Engineer: The target is an ArsR family transcriptional regulator from Rathayibacter.

Target sequence: MSEYVRPANLTEALDRAIDVLGNRVKVAALLALQEGGATGTELAARLGVSQVLVRYHLVALERLGILTVEPPRSEVDVRRRYFHVDRSALACLVDALNVVLSNTSTEMLPIGGASRTSGLGRADRPAR

Starting minibinder: NKLKRLMKKFEKAQEKAFKEFREVVAQILQNGAENGMSLEEVIQPIIDAGTAAQEQVFEDFLEELEAQ

Predicted starting complex, target first:
């Protein structure tokens, strides 16, 4: 389990969201997994893509902290591993995208905080 | 060996394509925010841009790998 890949701030969450959205197999896998956990073989069949391609992206999603595996990775040889969506991790990515879309600032897009100050110089919330 | 070189070539190509893709995404998100677009409205353009930028790199890698 790669707990260190979980983003601590908005910029990291946005960066991970962009990584996911940049690949249609990752997106399709996540949508399929919304209905419940599945093996790589099952996902490959459902998505109509090779097992090599789907496994590459499932491992990438796991490294990003968006998927978990059951049973956990261990020295025990297992025949079937199920991939599951970590819903709070996915929600963080969706939230990061929605924050950007609701922010009309033209100076800060997907890099760093969206905070800006103007006017009196003693801004109400320079939050970043 | 040959496999290590092929993996490095693939990783560099993906990193380059991803950097270019991130710039396109910034433009899509900025346009979406300025026009009040919903997440659903921007997701498909982003996916399309990523597919155009990255999928060919992966397919080229698989073809080279099979030729080994």
């Amino acid at each position: 389990m790669s707990e260190y890949v979980r983003p601590a701030n908005l910029t990291e969450a946005l960066d991970r969201a962009i990584d996911v959205l940049g690949n249609r197999v990752k997106v399709a896998a996540l949508l399929a997994l919304q209905e419940g956990g599945a093996t790589g073989t099952e996902l490959a069949a459902r998505l109509g893509v090779s097992q090599v391609l789907v496994r590459y992206h499932l491992v990438a999603l796991e490294r990003l902290g968006i998927l978990t595996v059951e049973p956990p990775r261990s020295e025990v040889d297992v025949r079937r591993r199920y991939f599951h969506v970590d819903r709070s991790a996915l929600a963080c990515l969706v939230d990061a995208l929605n924050v950007v879309l609701s922010n009309t600032s033209t100076e800060m897009l997907p890099i760093g905080g969206a905070s800006r100050t103007s006017g009196l110089g003693r801004a109400d919330r320079p939050a970043r | 060996n040959k496999l290590k070189r092929l993996m490095k070539k693939f990783e560099k190509a993906q990193e380059k394509a991803f950097k270019e893709f991130r710039e396109v995404v910034a433009q899509i998100l900025q346009n979406g925010a300025e026009n009040g677009m919903s997440l659903e409205e921007v997701i498909q353009p982003i996916i399309d841009a990523g597919t155009a930028a990255q999928e060919q790199v992966f397919e080229d890698f698989l073809e080279e790998l099979e030729a080994q």

Analyst: All structures and binding outcomes here are computed from models, not measured.

Engineer: The first variant is I47W. In the binder's second helix, I47 rests against the target's R24 and V27. What happens?

Analyst: Predicted binding is weaker, so the starting design remains the running best. The variant has no reliable docked position, which leaves its contacts unknown. A large, rigid indole may be hard to fit here.

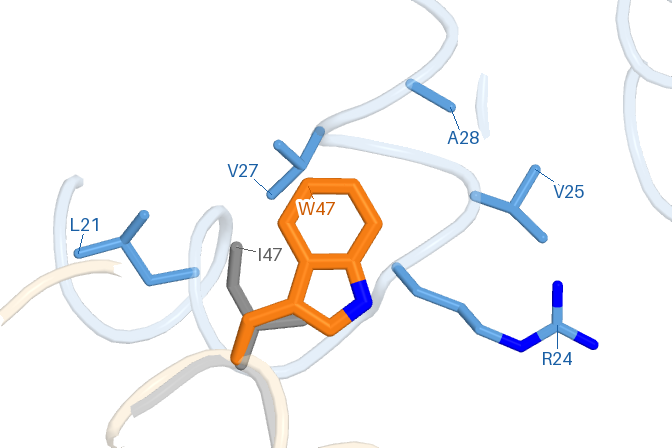
I47W laid onto the earlier pose near target R24 and V27, with the old side chain gray, the new one orange and target residues blue. Dashes in these pictures mark polar contacts in a single prediction; the discussion ignores those that don't recur across predictions.

Engineer: What about A26Y/T51D? A26, in the first helix, has no lasting contact, while T51, in the second, lies against target R24.

Analyst: The pair is expected to enhance affinity and becomes the running best. Y26 reaches target I18 and L109, and D51 stays against R24. The binder shifts, losing the contacts of its F10 and Q14 with target Y56 and its E55 salt bridge to R24. The ring may add nonpolar burial and the acid may suit the arginine, but their contributions can't be separated.

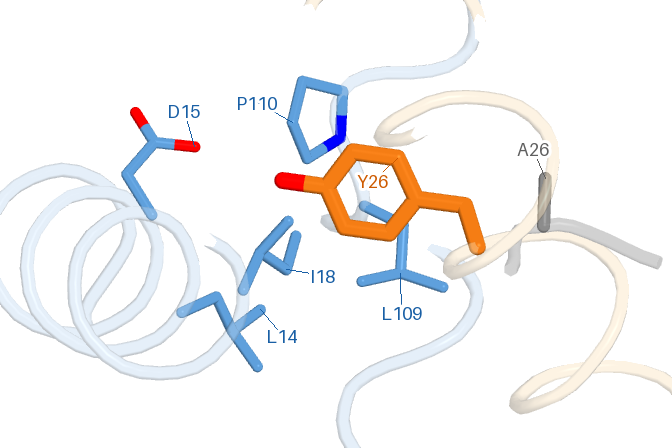
A26Y with target L14, D15, I18, L109 and P110.

Engineer: A33 in the first helix touches target L101. How does A33I fare?

Analyst: The modelled interaction gets weaker, and the mutation is dropped. No dependable pose emerges, so I can only suggest that a branched side chain crowds a spot where a methyl group fits.

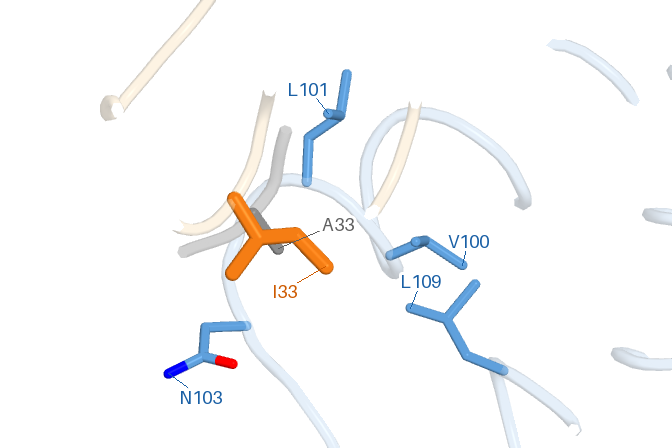
A33I with target V100, L101, N103 and L109.

Engineer: And D51K, where the aspartate sits against target R24?

Analyst: That is expected to reduce affinity, so D51 stays. The binder's placement is uncertain, but repulsion between lysine and the positively charged arginine is a plausible cause.

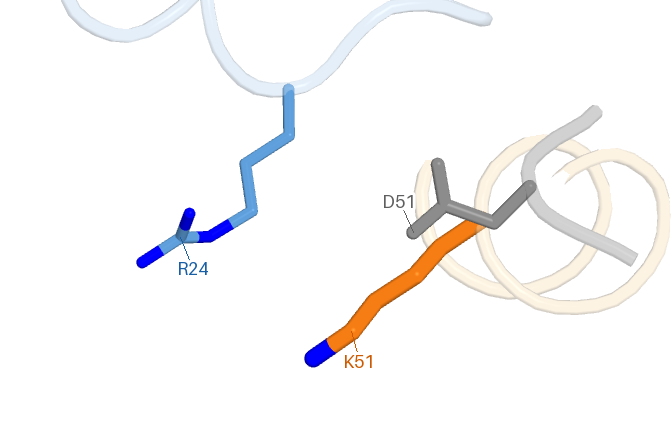
D51K beside target R24.

Engineer: L62, late in the second helix, has no consistent partner on the target. What does L62E do?

Analyst: Predicted binding is stronger, making this the running best. E62 hydrogen-bonds to the side chain and backbone of target S50 and lies against S50 and L53. Its carboxylate can accept bonds that leucine cannot, which probably anchors this end. The pose moves too: binder M7 meets target Y56 and binder F10 meets L53 and Y56, while binder L29 leaves target V100.

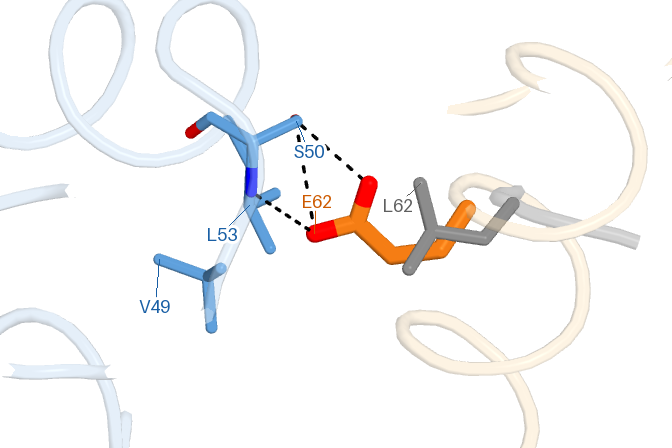
L62E near target V49, S50 and L53, with the old binder laid onto the new pose.

Engineer: F10 in the first helix now sits against target L53, Y56 and H57. What comes of F10I?

Analyst: Predicted binding is much weaker, and F10 is kept. Isoleucine holds no stable contact, the binder shifts, its M7 and E11 leave target Y56, and its F58 leaves target R24. The shorter, branched side chain probably can't span this patch as the ring does.

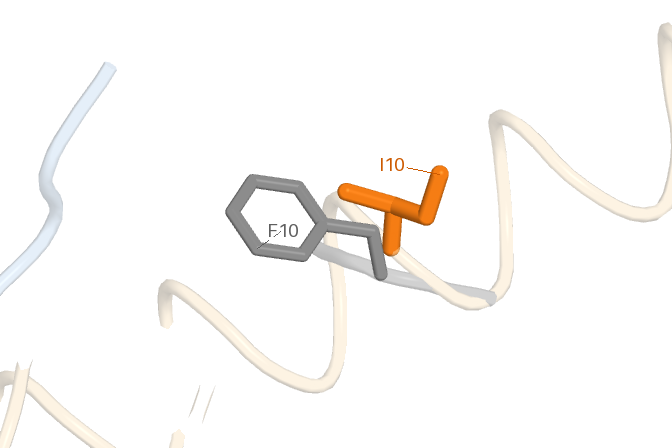
F10I, with the old binder laid onto the new pose and no target residue near enough to draw.

Engineer: How about F61Y? This second-helix phenylalanine touches target V52 and L53.

Analyst: It is expected to reduce affinity and isn't retained. Y61 finds no regular partner in a shifted pose. Binder R22 gains target I18, but binder F10 loses H57, F58 loses target V25, and E62 loses its bond to the S50 backbone. A hydroxyl may be poorly accommodated against these nonpolar residues.

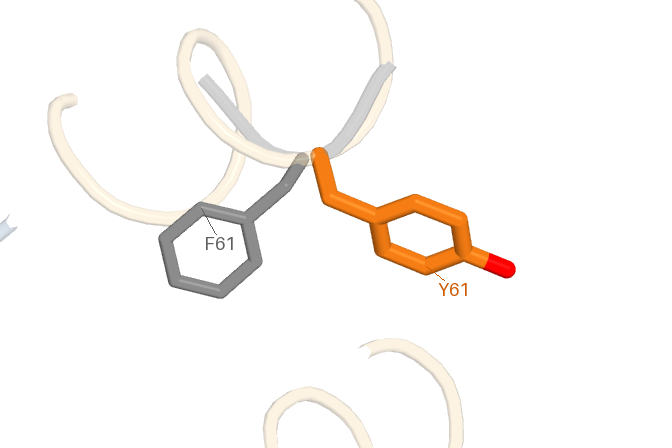
F61Y, with the old binder laid onto the new pose and no target residue within drawing range.

Engineer: E11 in the first helix leans on target Y56. What if the charge is reversed with E11K?

Analyst: The modelled interaction weakens, so glutamate stays. Lysine still touches Y56, and the local contacts don't explain the result. Elsewhere, binder R22 and L29 gain contacts, but F58 loses target V25, F61 loses V52, and E62 loses its bond to the S50 backbone.

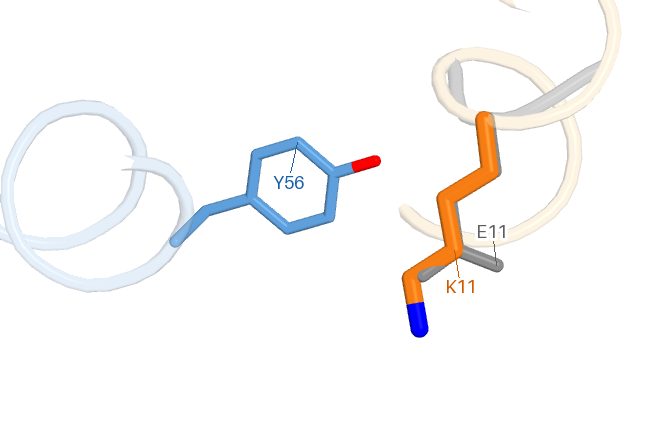
E11K beside target Y56, with the old binder laid onto the new pose.

Engineer: Next is F18M, in the first helix, where the ring covers target I18 and D19.

Analyst: Predicted binding is about the same, and the running best keeps F18. Methionine retains D19 but not I18. Binder Q54 gains a hydrogen bond to the backbone of target G22, while binder I43 loses target L21. These changes may offset each other.

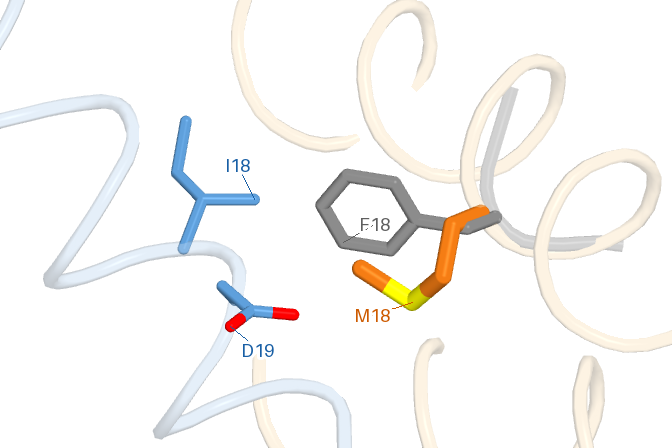
F18M with target I18 and D19.

Engineer: Back at binder F10, with its contacts to target L53, Y56 and H57, what does F10L give?

Analyst: Weaker predicted binding, so it is set aside. Leucine holds only Y56, and binder F58 loses target R24, although binder R22 and L29 gain contacts. Together with isoleucine, this suggests that the patch needs the breadth of a ring as well as hydrophobicity.

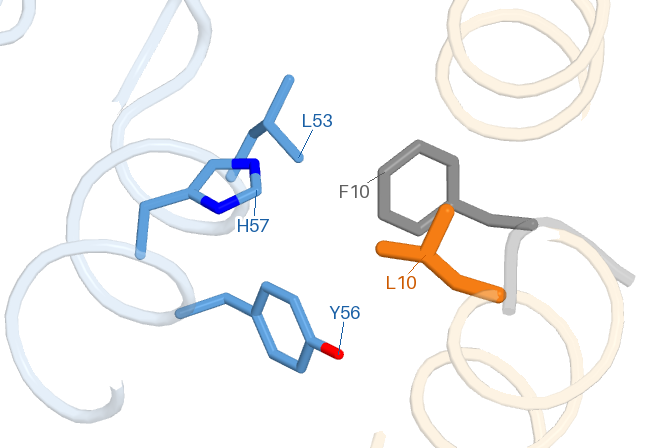
F10L with target L53, Y56 and H57.

Engineer: Consider E11P/L39V. Binder E11 touches target Y56, and L39, in the second helix, touches target L97, N98 and L101.

Analyst: Together they are expected to reduce affinity, and neither is carried forward. V39 keeps the same partners, but P11 has no lasting contact. The pose shifts, binder L29 gains target V100, and binder M7 and F10 come away from Y56, with F10 also losing L53. Proline may distort the first helix, though valine could share the blame.

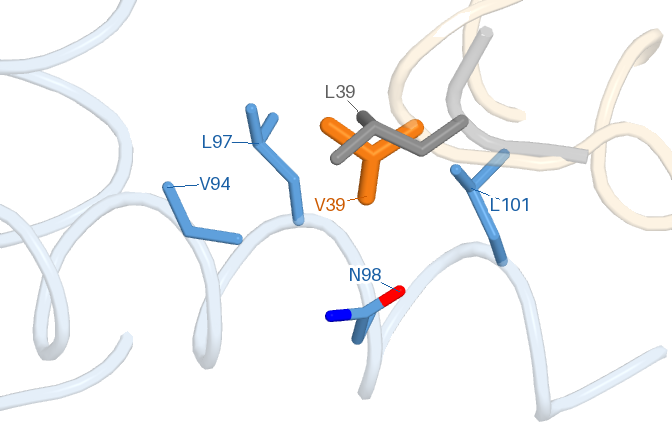
L39V with target V94, L97, N98 and L101.

Engineer: Q30 in the first helix only grazes target T106, L109 and I111. Does Q30S matter?

Analyst: The modelled interaction is essentially unchanged, and Q30 remains. Serine makes no persistent contact, and binder I43 loses target L21. Glutamine's light touch on this loop apparently contributes little.

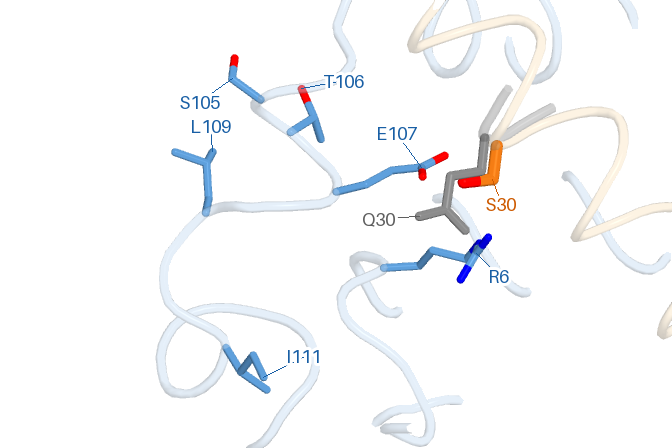
Q30S with target T106, L109 and I111 among its surroundings.

Engineer: What about I43L, in the second helix, where isoleucine meets target L21?

Analyst: Predicted binding gets stronger, and this is the new running best. Leucine also meets L21. Elsewhere, binder F18 and R22 gain packing against target D15, and Q54 bonds to the backbone of target G22. Leucine branches farther from the backbone and generally suits helices better, which may let the binder seat more closely.

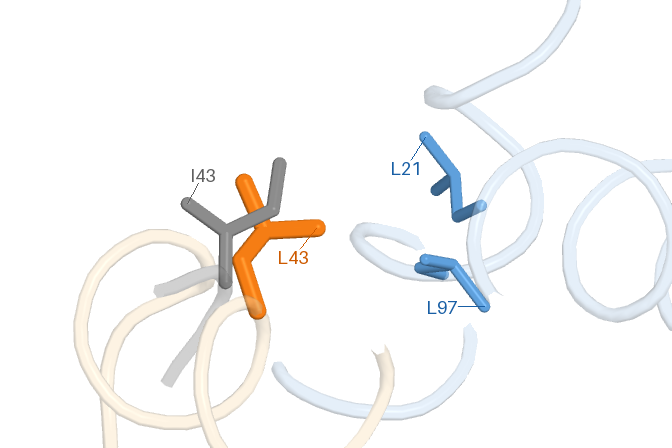
I43L with target L21 and L97.

Engineer: Binder Y26 now lies against target L14, I18, P110 and I111 and hydrogen-bonds to D15. How does Y26R do?

Analyst: The modelled interaction gets far weaker, so Y26 stays. Arginine settles on no partner, even with the acidic D15 nearby. Binder I47 gains target V27, but binder F18 loses D15, L39 loses N98, and Q54 loses a hydrogen bond to target N23. A flexible, charged chain seems a poor substitute for a ring in this largely nonpolar site.

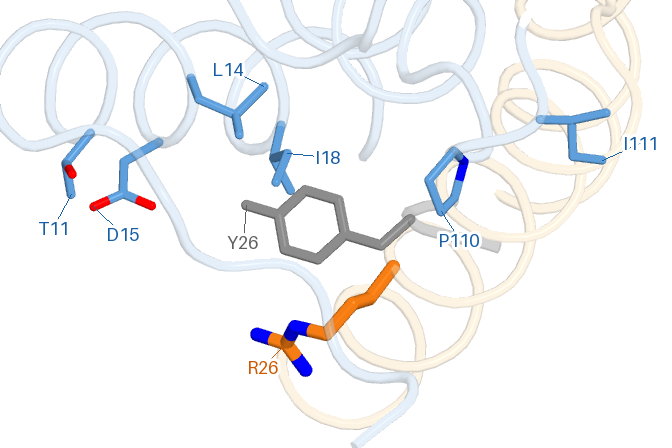
Y26R with target L14, D15, I18, P110 and I111.

Engineer: F58 in the second helix contacts target R24, V25, L53 and H57. What is the effect of F58Y?

Analyst: It is expected to reduce affinity sharply and is discarded. Y58 hydrogen-bonds to target N23 and H57 and still touches the target's R24, V25 and L53, while binder L3 gains V52. However, binder Q54 loses its N23 bond, F18 loses D15, and E62 loses L53. The hydroxyl may compete with Q54 and disturb the fit, so new hydrogen bonds need not be a net gain.

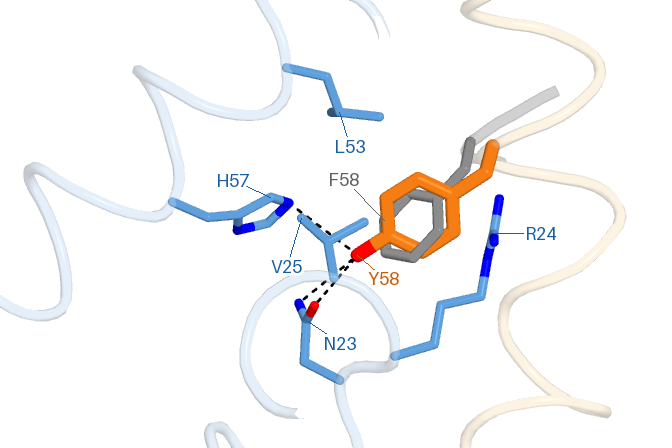
F58Y with target N23, R24, V25, L53 and H57.

Engineer: And Y26F? It removes the hydroxyl from the tyrosine that bonds to target D15 and rests on L14, I18, P110 and I111.

Analyst: Predicted binding is much weaker, and tyrosine is retained. Phenylalanine keeps only I18 as the pose shifts, binder F18 loses D15, and Q54 loses its N23 bond. The bond to D15 probably holds the ring in place. With the arginine result, this suggests the site wants both ring and hydroxyl.

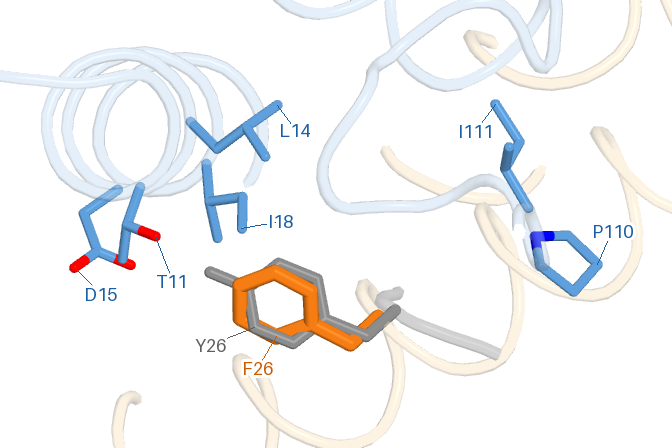
Y26F with target L14, D15, I18, P110 and I111.

Engineer: Binder I47 now just brushes target L21 and V27. What happens with I47M?

Analyst: This is expected to enhance affinity and becomes the running best. Methionine lightly touches target L21, G22 and V27, while binder F10 loses H57, Y26 loses I111, and Q54 loses its N23 bond. Those contacts don't account for the gain. A slim, flexible chain may simply adapt where tryptophan could not.

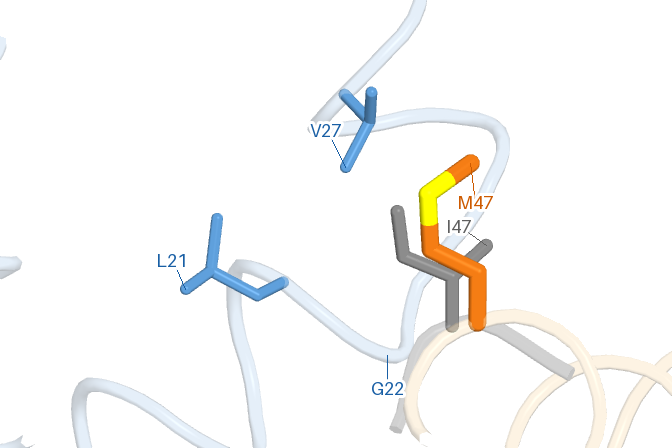
I47M with target L21, G22 and V27.

Engineer: Q14 in the first helix makes only glancing contact with target N23, Y56 and H57. What about Q14E?

Analyst: The modelled interaction becomes far weaker, so Q14 is kept. E14 hydrogen-bonds to N23 and binder L3 gains target V52, but binder F18 and R22 lose packing on D15, and F58 loses H57. Partly burying a charge may cost more than the new bond returns.

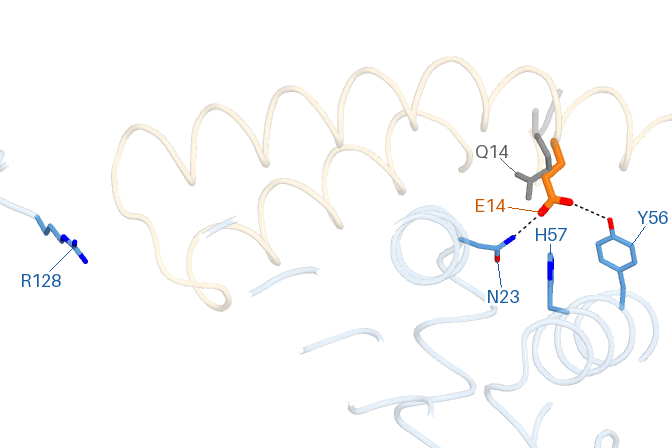
Q14E with target N23, Y56, H57 and R128.

Engineer: Which design is best overall?

Analyst: The one carrying A26Y/I43L/I47M/T51D/L62E. Its predicted binding is much stronger than the starting design's, and its interface is modelled with confidence.

Final sequence: NKLKRLMKKFEKAQEKAFKEFREVVYQILQNGAENGMSLEEVLQPIMDAGDAAQEQVFEDFEEELEAQ

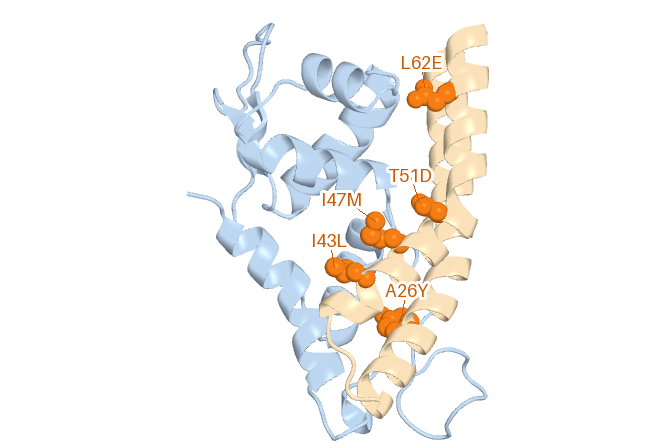
The whole final complex, with the target pale blue, the binder pale orange and side chains that differ from the start as orange spheres.

Engineer: So what does this target want from a binder?

Analyst: The predictions favor nonpolar packing held in place by well-positioned polar groups. Binder position 26 needs tyrosine, with its ring against target L14, I18 and P110 and its hydroxyl bonded to D15. Phenylalanines at binder positions 10, 58 and 61 cover the patch around target V52, L53, Y56 and H57, and glutamate at 62 secures target S50 next to it.

Leucine at binder position 43 and flexible methionine at 47 are favored near target L21. Binder L29, A33, L39 and V42 line the target helix bearing L97 and L101, with 33 apparently best kept small. Salt bridges join binder R22 to target D15 and binder E55 to target R24, though neither is tested directly. Binder position 18 tolerates methionine, and 30 tolerates serine.

On the binder, the predictions argue against aliphatic replacements at 10, hydroxyls on the rings at 58 and 61, arginine or phenylalanine at 26, tryptophan at 47, lysine at 11 or 51, and glutamate at 14. Proline within the first helix is suspect too, though it appears only in a pair.